Engineer: The target is mitochondrial cytochrome c oxidase subunit 5A.

Target sequence: FGLLTFWLSSTLNVLCLTVALASRWYSHGREETDEEFDARWVTYFNKPDIDAWELRKGMNTLIGYDLVPEPKILDAALRACRRLNDLASAIRILEAVKDKAGPHKDIYPYVIQELRPTLDELGISTPEELGLDKL

Starting binder: PSPEEIIAMLQTMIYIDETLLRANIRLLNHAKRRYKAVAAAAGSEEDEKELAELEEDMAKLENAIQVLINQIKMLEAMLAEEKRKAQ

Modelled complex:
């Protein structure tokens, strides 16, 4: 019961913060919404005839944001990498996610967990599985 | 409680924390995008106030993310131990 009490108190505190910020931030504005941002990038990478130049340009632009992209965007980008048979770009995307976690580098494993079905379907190995994190 | 009940409880707690983790990461991304947009257009007292509030909120979100990561790691270790004992 001590574990449950501790967990409940801590997790409810985070939940209260989450709800308060969500309620405050989704008011109004003319700028691109989170959903519009995600959809624009998913559409970009899901272009059926995307070429290597477009993939690299999109990746460079996406990496230039100071954020961890939503899994749906990363899914589309990894699928584009597979269509072009570009393992190097797939690895670069995953390494960029690790870098963009900022002070919370431990976020990366949970992003990989969300992407695991995609990575397995596409046959893409992570940098860690290839031993590149040891170079 | 039975080993199966303990395992189910830990799995539920992990699921909830992971769901909150995803929500807080999404909120942090929103705050970062908003911060960049406001900073690019900054020039008013209202814009400077919004930047300060966003910085404070981003710090709260980063702390919440770290709390959730630490809790999930602890719960995953406990779950792995309970599964080992149940074999």
């Amino acid at each position: 019961f001590g574990l449950l009490t501790f967990w409940l108190s801590s997790t409810l505190n985070v939940l209260c913060l989450t709800v308060a910020l969500a309620s405050r931030w989704y008011s109004h504005g003319r700028e691109e919404t989170d959903e519009e941002f995600d959809a624009r990038w998913v559409t970009y990478f899901n272009k059926p005839d995307i070429d290597a130049w477009e993939l690299r340009k999109g990746m460079n632009t996406l990496i230039g944001y100071d954020l961890v992209p939503e899994p749906k965007i990363l899914d589309a980008a990894l699928r584009a990498c597979r269509r072009l048979n570009d393992l190097a770009s797939a690895i670069r995307i995953l390494e960029a996610v690790k870098d963009k976690a900022g002070p919370h580098k431990d976020i990366y494993p949970y992003v990989i967990q969300e992407l695991r079905p995609t990575l397995d379907e596409l046959g893409i190995s992570t940098p860690e599985e290839l031993g590149l994190d040891k170079l | 409680p039975s080993p199966e009940e303990i395992i189910a409880m830990l799995q539920t707690m992990i699921y909830i924390d992971e769901t909150l983790l995803r929500a807080n990461i999404r909120l942090l991304n929103h705050a970062k995008r908003r911060y960049k947009a406001v900073a690019a257009a900054a020039g008013s007292e209202e814009d400077e106030k919004e930047l300060a509030e966003l910085e404070e909120d981003m710090a709260k979100l980063e702390n919440a993310i770290q709390v959730l990561i630490n809790q999930i790691k602890m719960l995953e270790a406990m779950l792995a131990e309970e599964k080992r004992k149940a074999q």

Analyst: Every structure and outcome here is a computational prediction, with no assay behind it.

Engineer: The first trial changes the binder's Arg26 to Tyr and Arg33 to Ser. Arg26 pairs with the target's Asp38 and Glu70, and Arg33 with its Glu32 and Asp34. What happens?

Analyst: The design underperforms the start by a wide margin in silico. Neither replacement holds a steady contact. This acidic patch probably needs positive partners, though either edit could dominate.

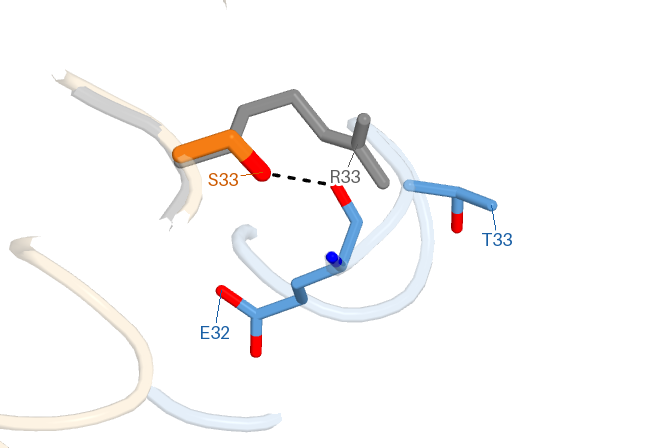
Arg33 to Ser near target Glu32 and Thr33, with the old binder overlaid on the new pose (old side chain gray, new orange, target blue). Throughout, dashed lines are the polar contacts of just the one model drawn; the description keeps to bonds found in a majority of the models.

Engineer: What about Val67 to Leu and Ile69 to Val? Val67 grazes the target's Ser10 and Val14, while Ile69 rests on its Asp106 and Ile107.

Analyst: It ties with the start in silico. Leu67 remains peripheral, and Val69 trades target Ile107 for Tyr110, perhaps an even exchange.

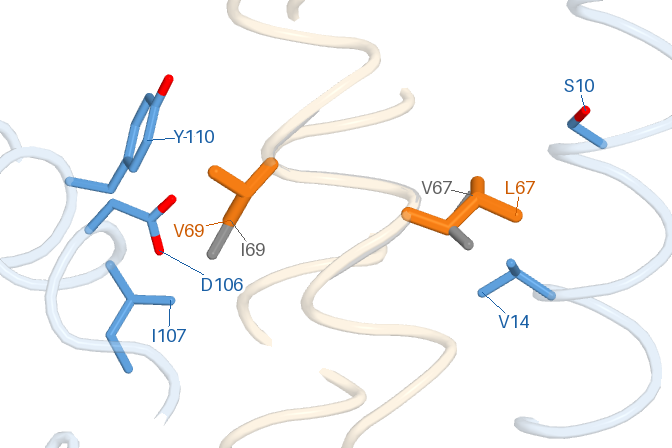
Val67 to Leu and Ile69 to Val, with target Ser10, Val14, Asp106, Ile107 and Tyr110.

Engineer: And Glu18 to Trp with Arg34 to Tyr? Glu18 hydrogen-bonds to target Gln113, and Arg34 forms a salt bridge with target Glu31.

Analyst: The prediction holds level. Trp18 lies against target Tyr110 and Glu114, and Tyr34 bonds to target His28, plausibly offsetting the lost polar links.

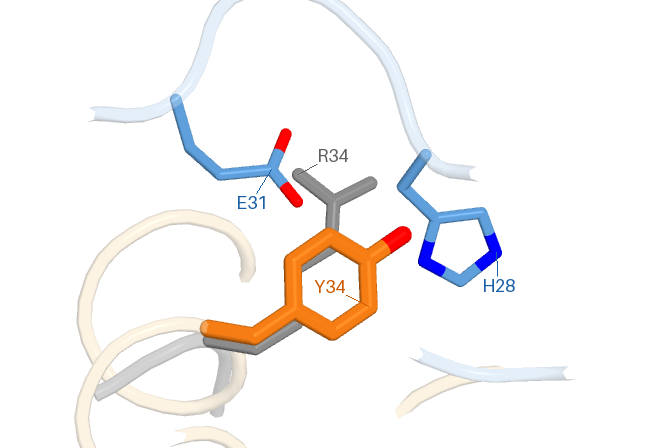
Arg34 to Tyr, with target His28 and Glu31.

Engineer: Next are Glu18 to Asp, Ala23 to Leu and Ile65 to Lys. Glu18 bonds to target Gln113, Ala23 brushes target Thr18, and Ile65 contacts target His104 and Ile107.

Analyst: In silico, this underperforms badly. Asp18 loses its bond, while Leu23 settles against target Thr18. Lys65 keeps the same neighbours, but a charge beside target Ile107 may be costly.

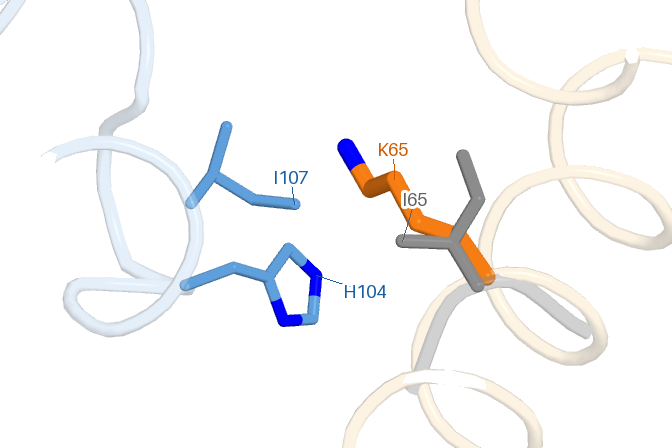
Ile65 to Lys, with target His104 and Ile107.

Engineer: Suppose those same two positions take rings, Glu18 to His and Ile65 to Phe?

Analyst: That underperforms the start in silico. His18 meets target Tyr110, and Phe65 retains both partners. The binder's Asn24 and Lys32 lose hydrogen bonds, so the rings may disturb the wider fit.

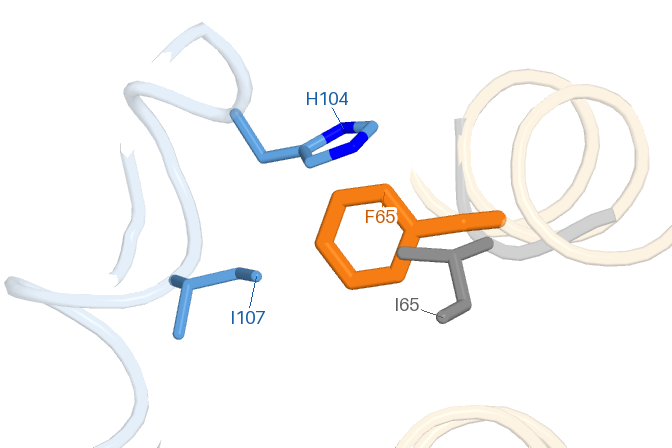
Ile65 to Phe, with target His104 and Ile107.

Engineer: How about Glu62 to Asp and Gln71 to Asn? Glu62 touches target His104 and bonds to it through the backbone. Gln71 bonds to target Ser10 and Thr11.

Analyst: The two designs are about equal in silico. Asp62 bonds to His104 through its side chain, and Asn71 keeps only Ser10. Shorter polar groups seem tolerated.

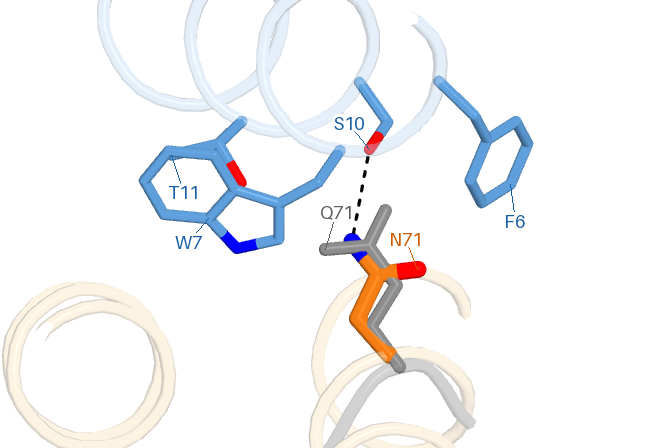
Gln71 to Asn, with target Phe6, Trp7, Ser10 and Thr11.

Engineer: Then Leu20 to Gln and Gln66 to Tyr? Leu20 leans on target Leu15, and Gln66 bonds to target His104.

Analyst: Little changes in the prediction. Tyr66 only skims His104, but Gln20 bonds to the target backbone at Thr11 and Leu15, which may compensate.

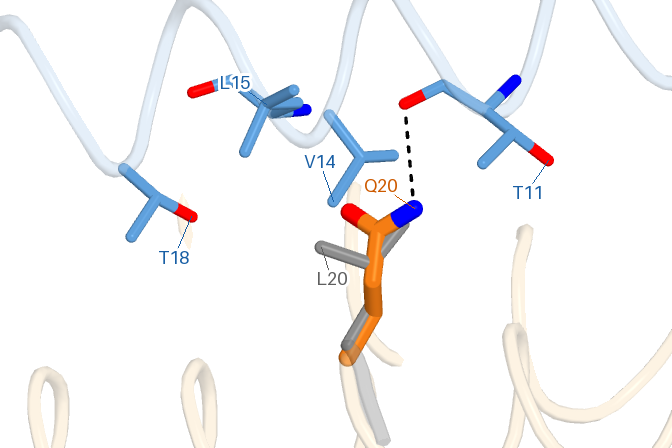
Leu20 to Gln, with target Thr11, Val14, Leu15 and Thr18.

Engineer: Now Glu62 to Asp, at target His104, comes with Ile72 to Leu, which alters a contact with target Tyr110.

Analyst: This pair outperforms the start in silico and becomes the best design so far. Asp62 bonds to His104, Leu72 stays on Tyr110, and the binder's Glu76 joins it there. Leucine may sit better in the helix, but neither edit appears alone.

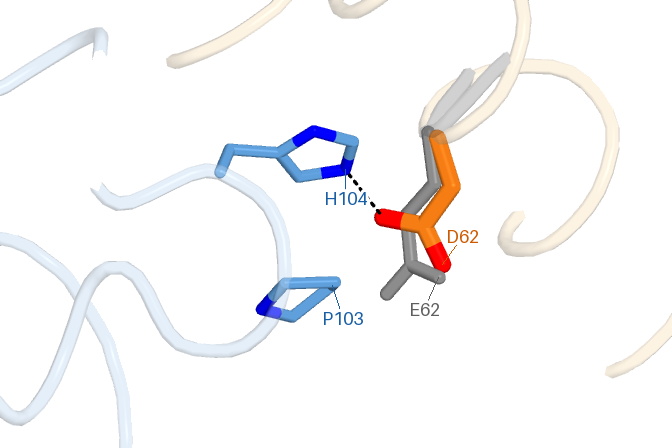
Glu62 to Asp, with target Pro103 and His104.

Engineer: On that design, what do Ala31 to Gln and Gln71 to Arg do? Ala31 touches target Trp25, and Gln71 bonds to target Ser10 and Thr11.

Analyst: They underperform it heavily in silico. Both keep their partners, and Arg71 adds target Trp7. However, the binder's Leu27 and His30 leave Trp25, and its Lys60 nears the target's like-charged Arg24, suggesting an unfavorable shift.

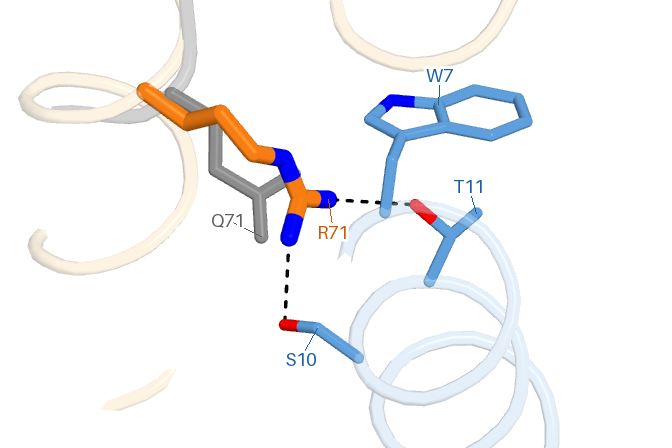
Gln71 to Arg, with target Trp7, Ser10 and Thr11.

Engineer: What if Gln71 to Asn, at that same site, accompanies Arg22 to Phe? Arg22 has a salt bridge with target Glu114.

Analyst: The combination outperforms the best design so far in silico, and both edits are kept. Asn71 bonds to target Ser10, while Phe22 nestles among target Pro71, Tyr110, Val111 and Glu114. Covering this largely nonpolar patch probably helps, since Asn71 earlier belonged to a tie.

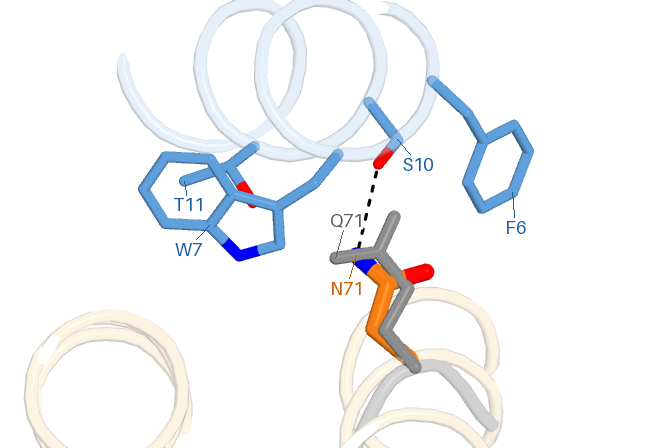
Gln71 to Asn, with target Phe6, Trp7, Ser10 and Thr11.

Engineer: And Lys73 to Asn with Met78 to Leu? Lys73 pairs with target Asp106, and Met78 touches target Leu3.

Analyst: The result underperforms in silico. Leu78 keeps its contact, but Asn73 swaps the salt bridge for bonds to target Tyr110. The binder's Phe22 and Glu76 lose that ring, a possible cause.

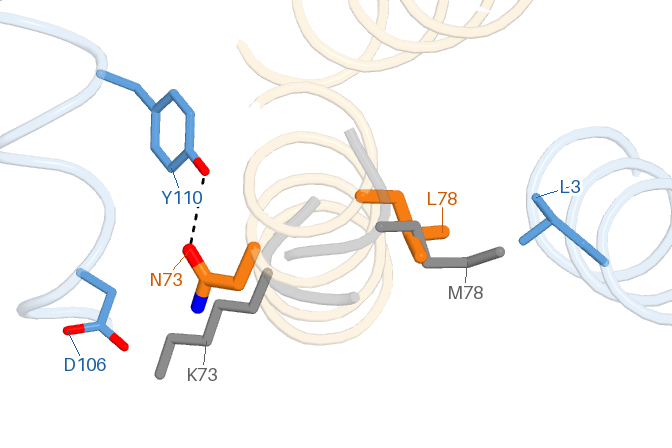
Lys73 to Asn and Met78 to Leu, with target Leu3, Asp106 and Tyr110.

Engineer: Take Asp17 to Leu, Asp57 to Gln and Leu61 to Tyr. Asp17 bonds to target Trp7 and Thr11. Asp57 pairs with target Arg24 and, like Leu61, touches target Leu21 and Trp25.

Analyst: In silico, the trio underperforms. Leu17 has no stable partner, and the other two scarcely reach the target. Losing both polar anchors and packing likely hurts.

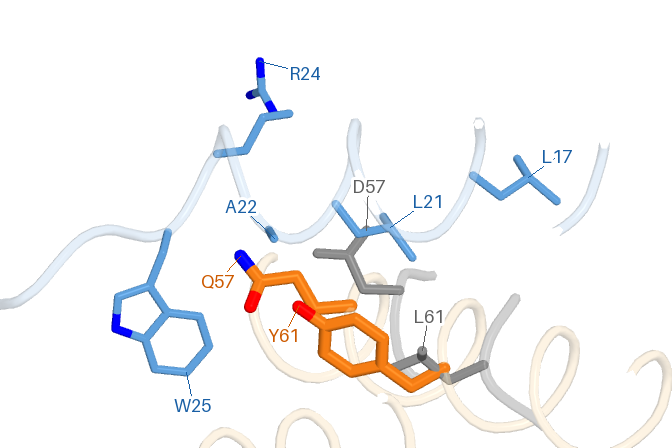
Asp57 to Gln and Leu61 to Tyr, with target Leu21, Ala22, Arg24 and Trp25.

Engineer: How do Glu18 to Asp and Arg26 to His fare? Glu18 contacts target Tyr110 and Gln113, and Arg26 pairs with target Glu35, Asp38 and Glu70.

Analyst: They underperform in silico too. His26 bonds to Glu70 but forms no salt bridges, and Asp18 sits near the target's negative Glu114. Both plausibly weaken the charge match.

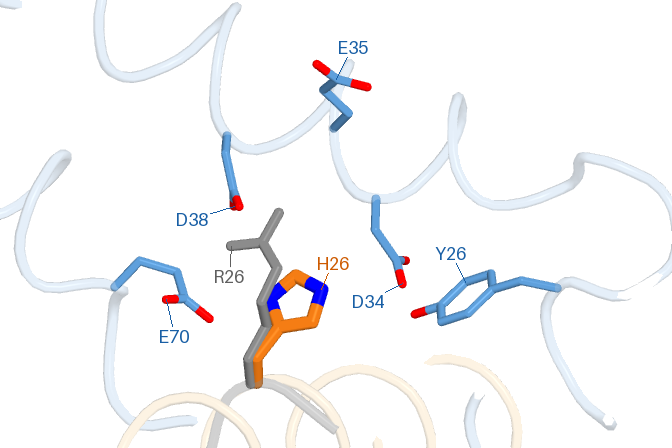
Arg26 to His, with target Asp34, Glu35, Asp38 and Glu70.

Engineer: What about Asn29 to Lys and Lys60 to Arg? Asn29 touches target Leu67 and bonds to the backbone of target Val68. Lys60 rests on target Leu17.

Analyst: This underperforms sharply in silico. Those contacts persist, and Lys29 adds a salt bridge to target Glu70, while binder Arg26 loses target Glu35. The contacts don't explain so large a drop.

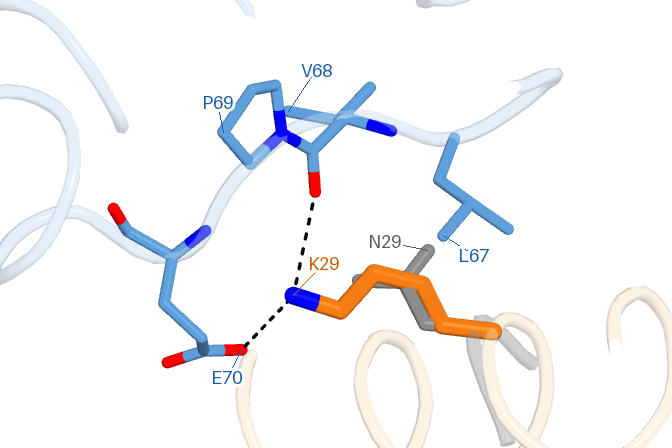
Asn29 to Lys, with target Leu67, Val68, Pro69 and Glu70.

Engineer: Consider Met13 to Gln, Leu61 to Phe and Asn71 to His. Met13 touches target Leu3 and Trp7, Leu61 touches target Leu21 and Trp25, and Asn71 bonds to target Ser10.

Analyst: Together they underperform in silico. Gln13 moves to target Leu8 and Thr11, Phe61 loses Trp25, and His71 presses on Trp7 and Ser10. The binder's Ile16 and Asp17 release Trp7, which may be the main cost.

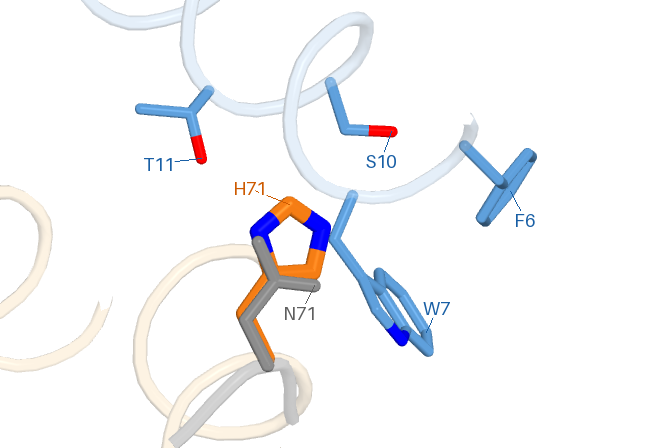
Asn71 to His, with target Phe6, Trp7, Ser10 and Thr11.

Engineer: And Arg33 to Glu with Ile65 to Ala? Arg33 pairs with target Glu32 and Asp34 and lies on target Phe37 and Leu67. Ile65 touches target His104.

Analyst: The design underperforms by a long way in silico. Glu33 only brushes Leu67, and Ala65 loses steady contact. The acidic patch probably repels glutamate, while alanine seems too short.

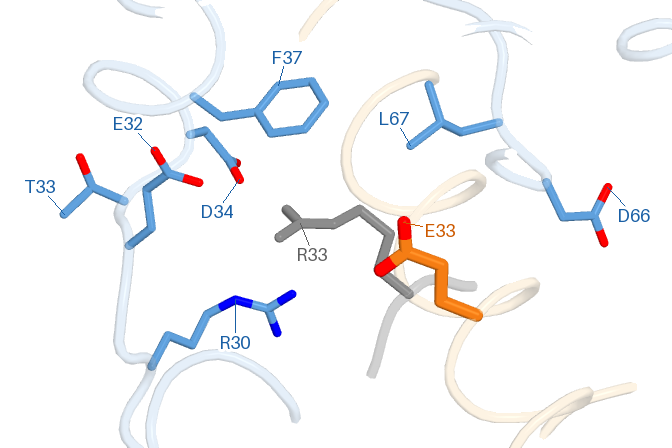
Arg33 to Glu, with target Glu32, Asp34, Phe37 and Leu67.

Engineer: What of Pro3 to Ile, Ala31 to Leu and Ile69 to Leu? Pro3 has no lasting target contact, Ala31 touches target Trp25, and Ile69 touches target Asp106 and Ile107.

Analyst: This set outperforms the best design so far in silico and is kept. Ile3 stays off the interface, Leu31 lies on Trp25, and Leu69 adds target His104 and Tyr110. Fuller nonpolar packing may explain it, though no edit is isolated.

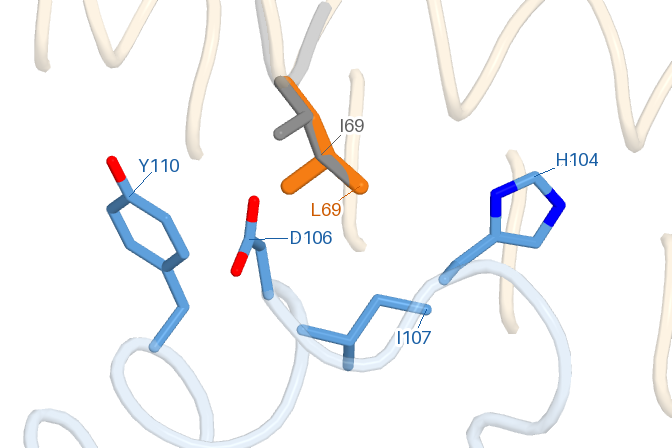
Ile69 to Leu, with target His104, Asp106, Ile107 and Tyr110.

Engineer: Which design is best overall?

Analyst: That last one, which far outperforms the start in silico, with a confidently predicted interface. It carries Pro3 to Ile, Arg22 to Phe, Ala31 to Leu, Glu62 to Asp, Ile69 to Leu, Gln71 to Asn and Ile72 to Leu.

Final binder: PSIEEIIAMLQTMIYIDETLLFANIRLLNHLKRRYKAVAAAAGSEEDEKELAELEEDMAKLDNAIQVLLNNLKMLEAMLAEEKRKAQ

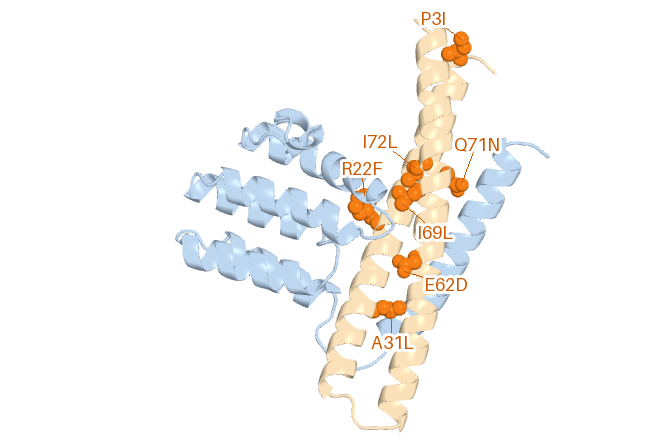
The final complex, target pale blue and binder pale orange, with changed side chains as orange spheres.

Engineer: So what does this target want from a binder?

Analyst: The predictions favor Arg26 and Arg33 facing the target's acidic Asp34, Asp38 and Glu70. They favor nonpolar Phe22, Ile65, Leu69 and Leu72 around target Ile107 and Tyr110, Leu31 on target Trp25, and Met13 on target Trp7. The binder's polar anchors are Asp17 at target Trp7 and Thr11, Asp57 at target Arg24, Asp62 at target His104 and Asn71 at target Ser10.

Since edits come in groups, the warnings are tentative. The predictions argue against replacing Arg26 or Arg33 with neutral or acidic residues, and against Asp at binder position 18, Lys at 29, aromatic rings at 61, Lys, Phe or Ala at 65, and Arg or His at 71.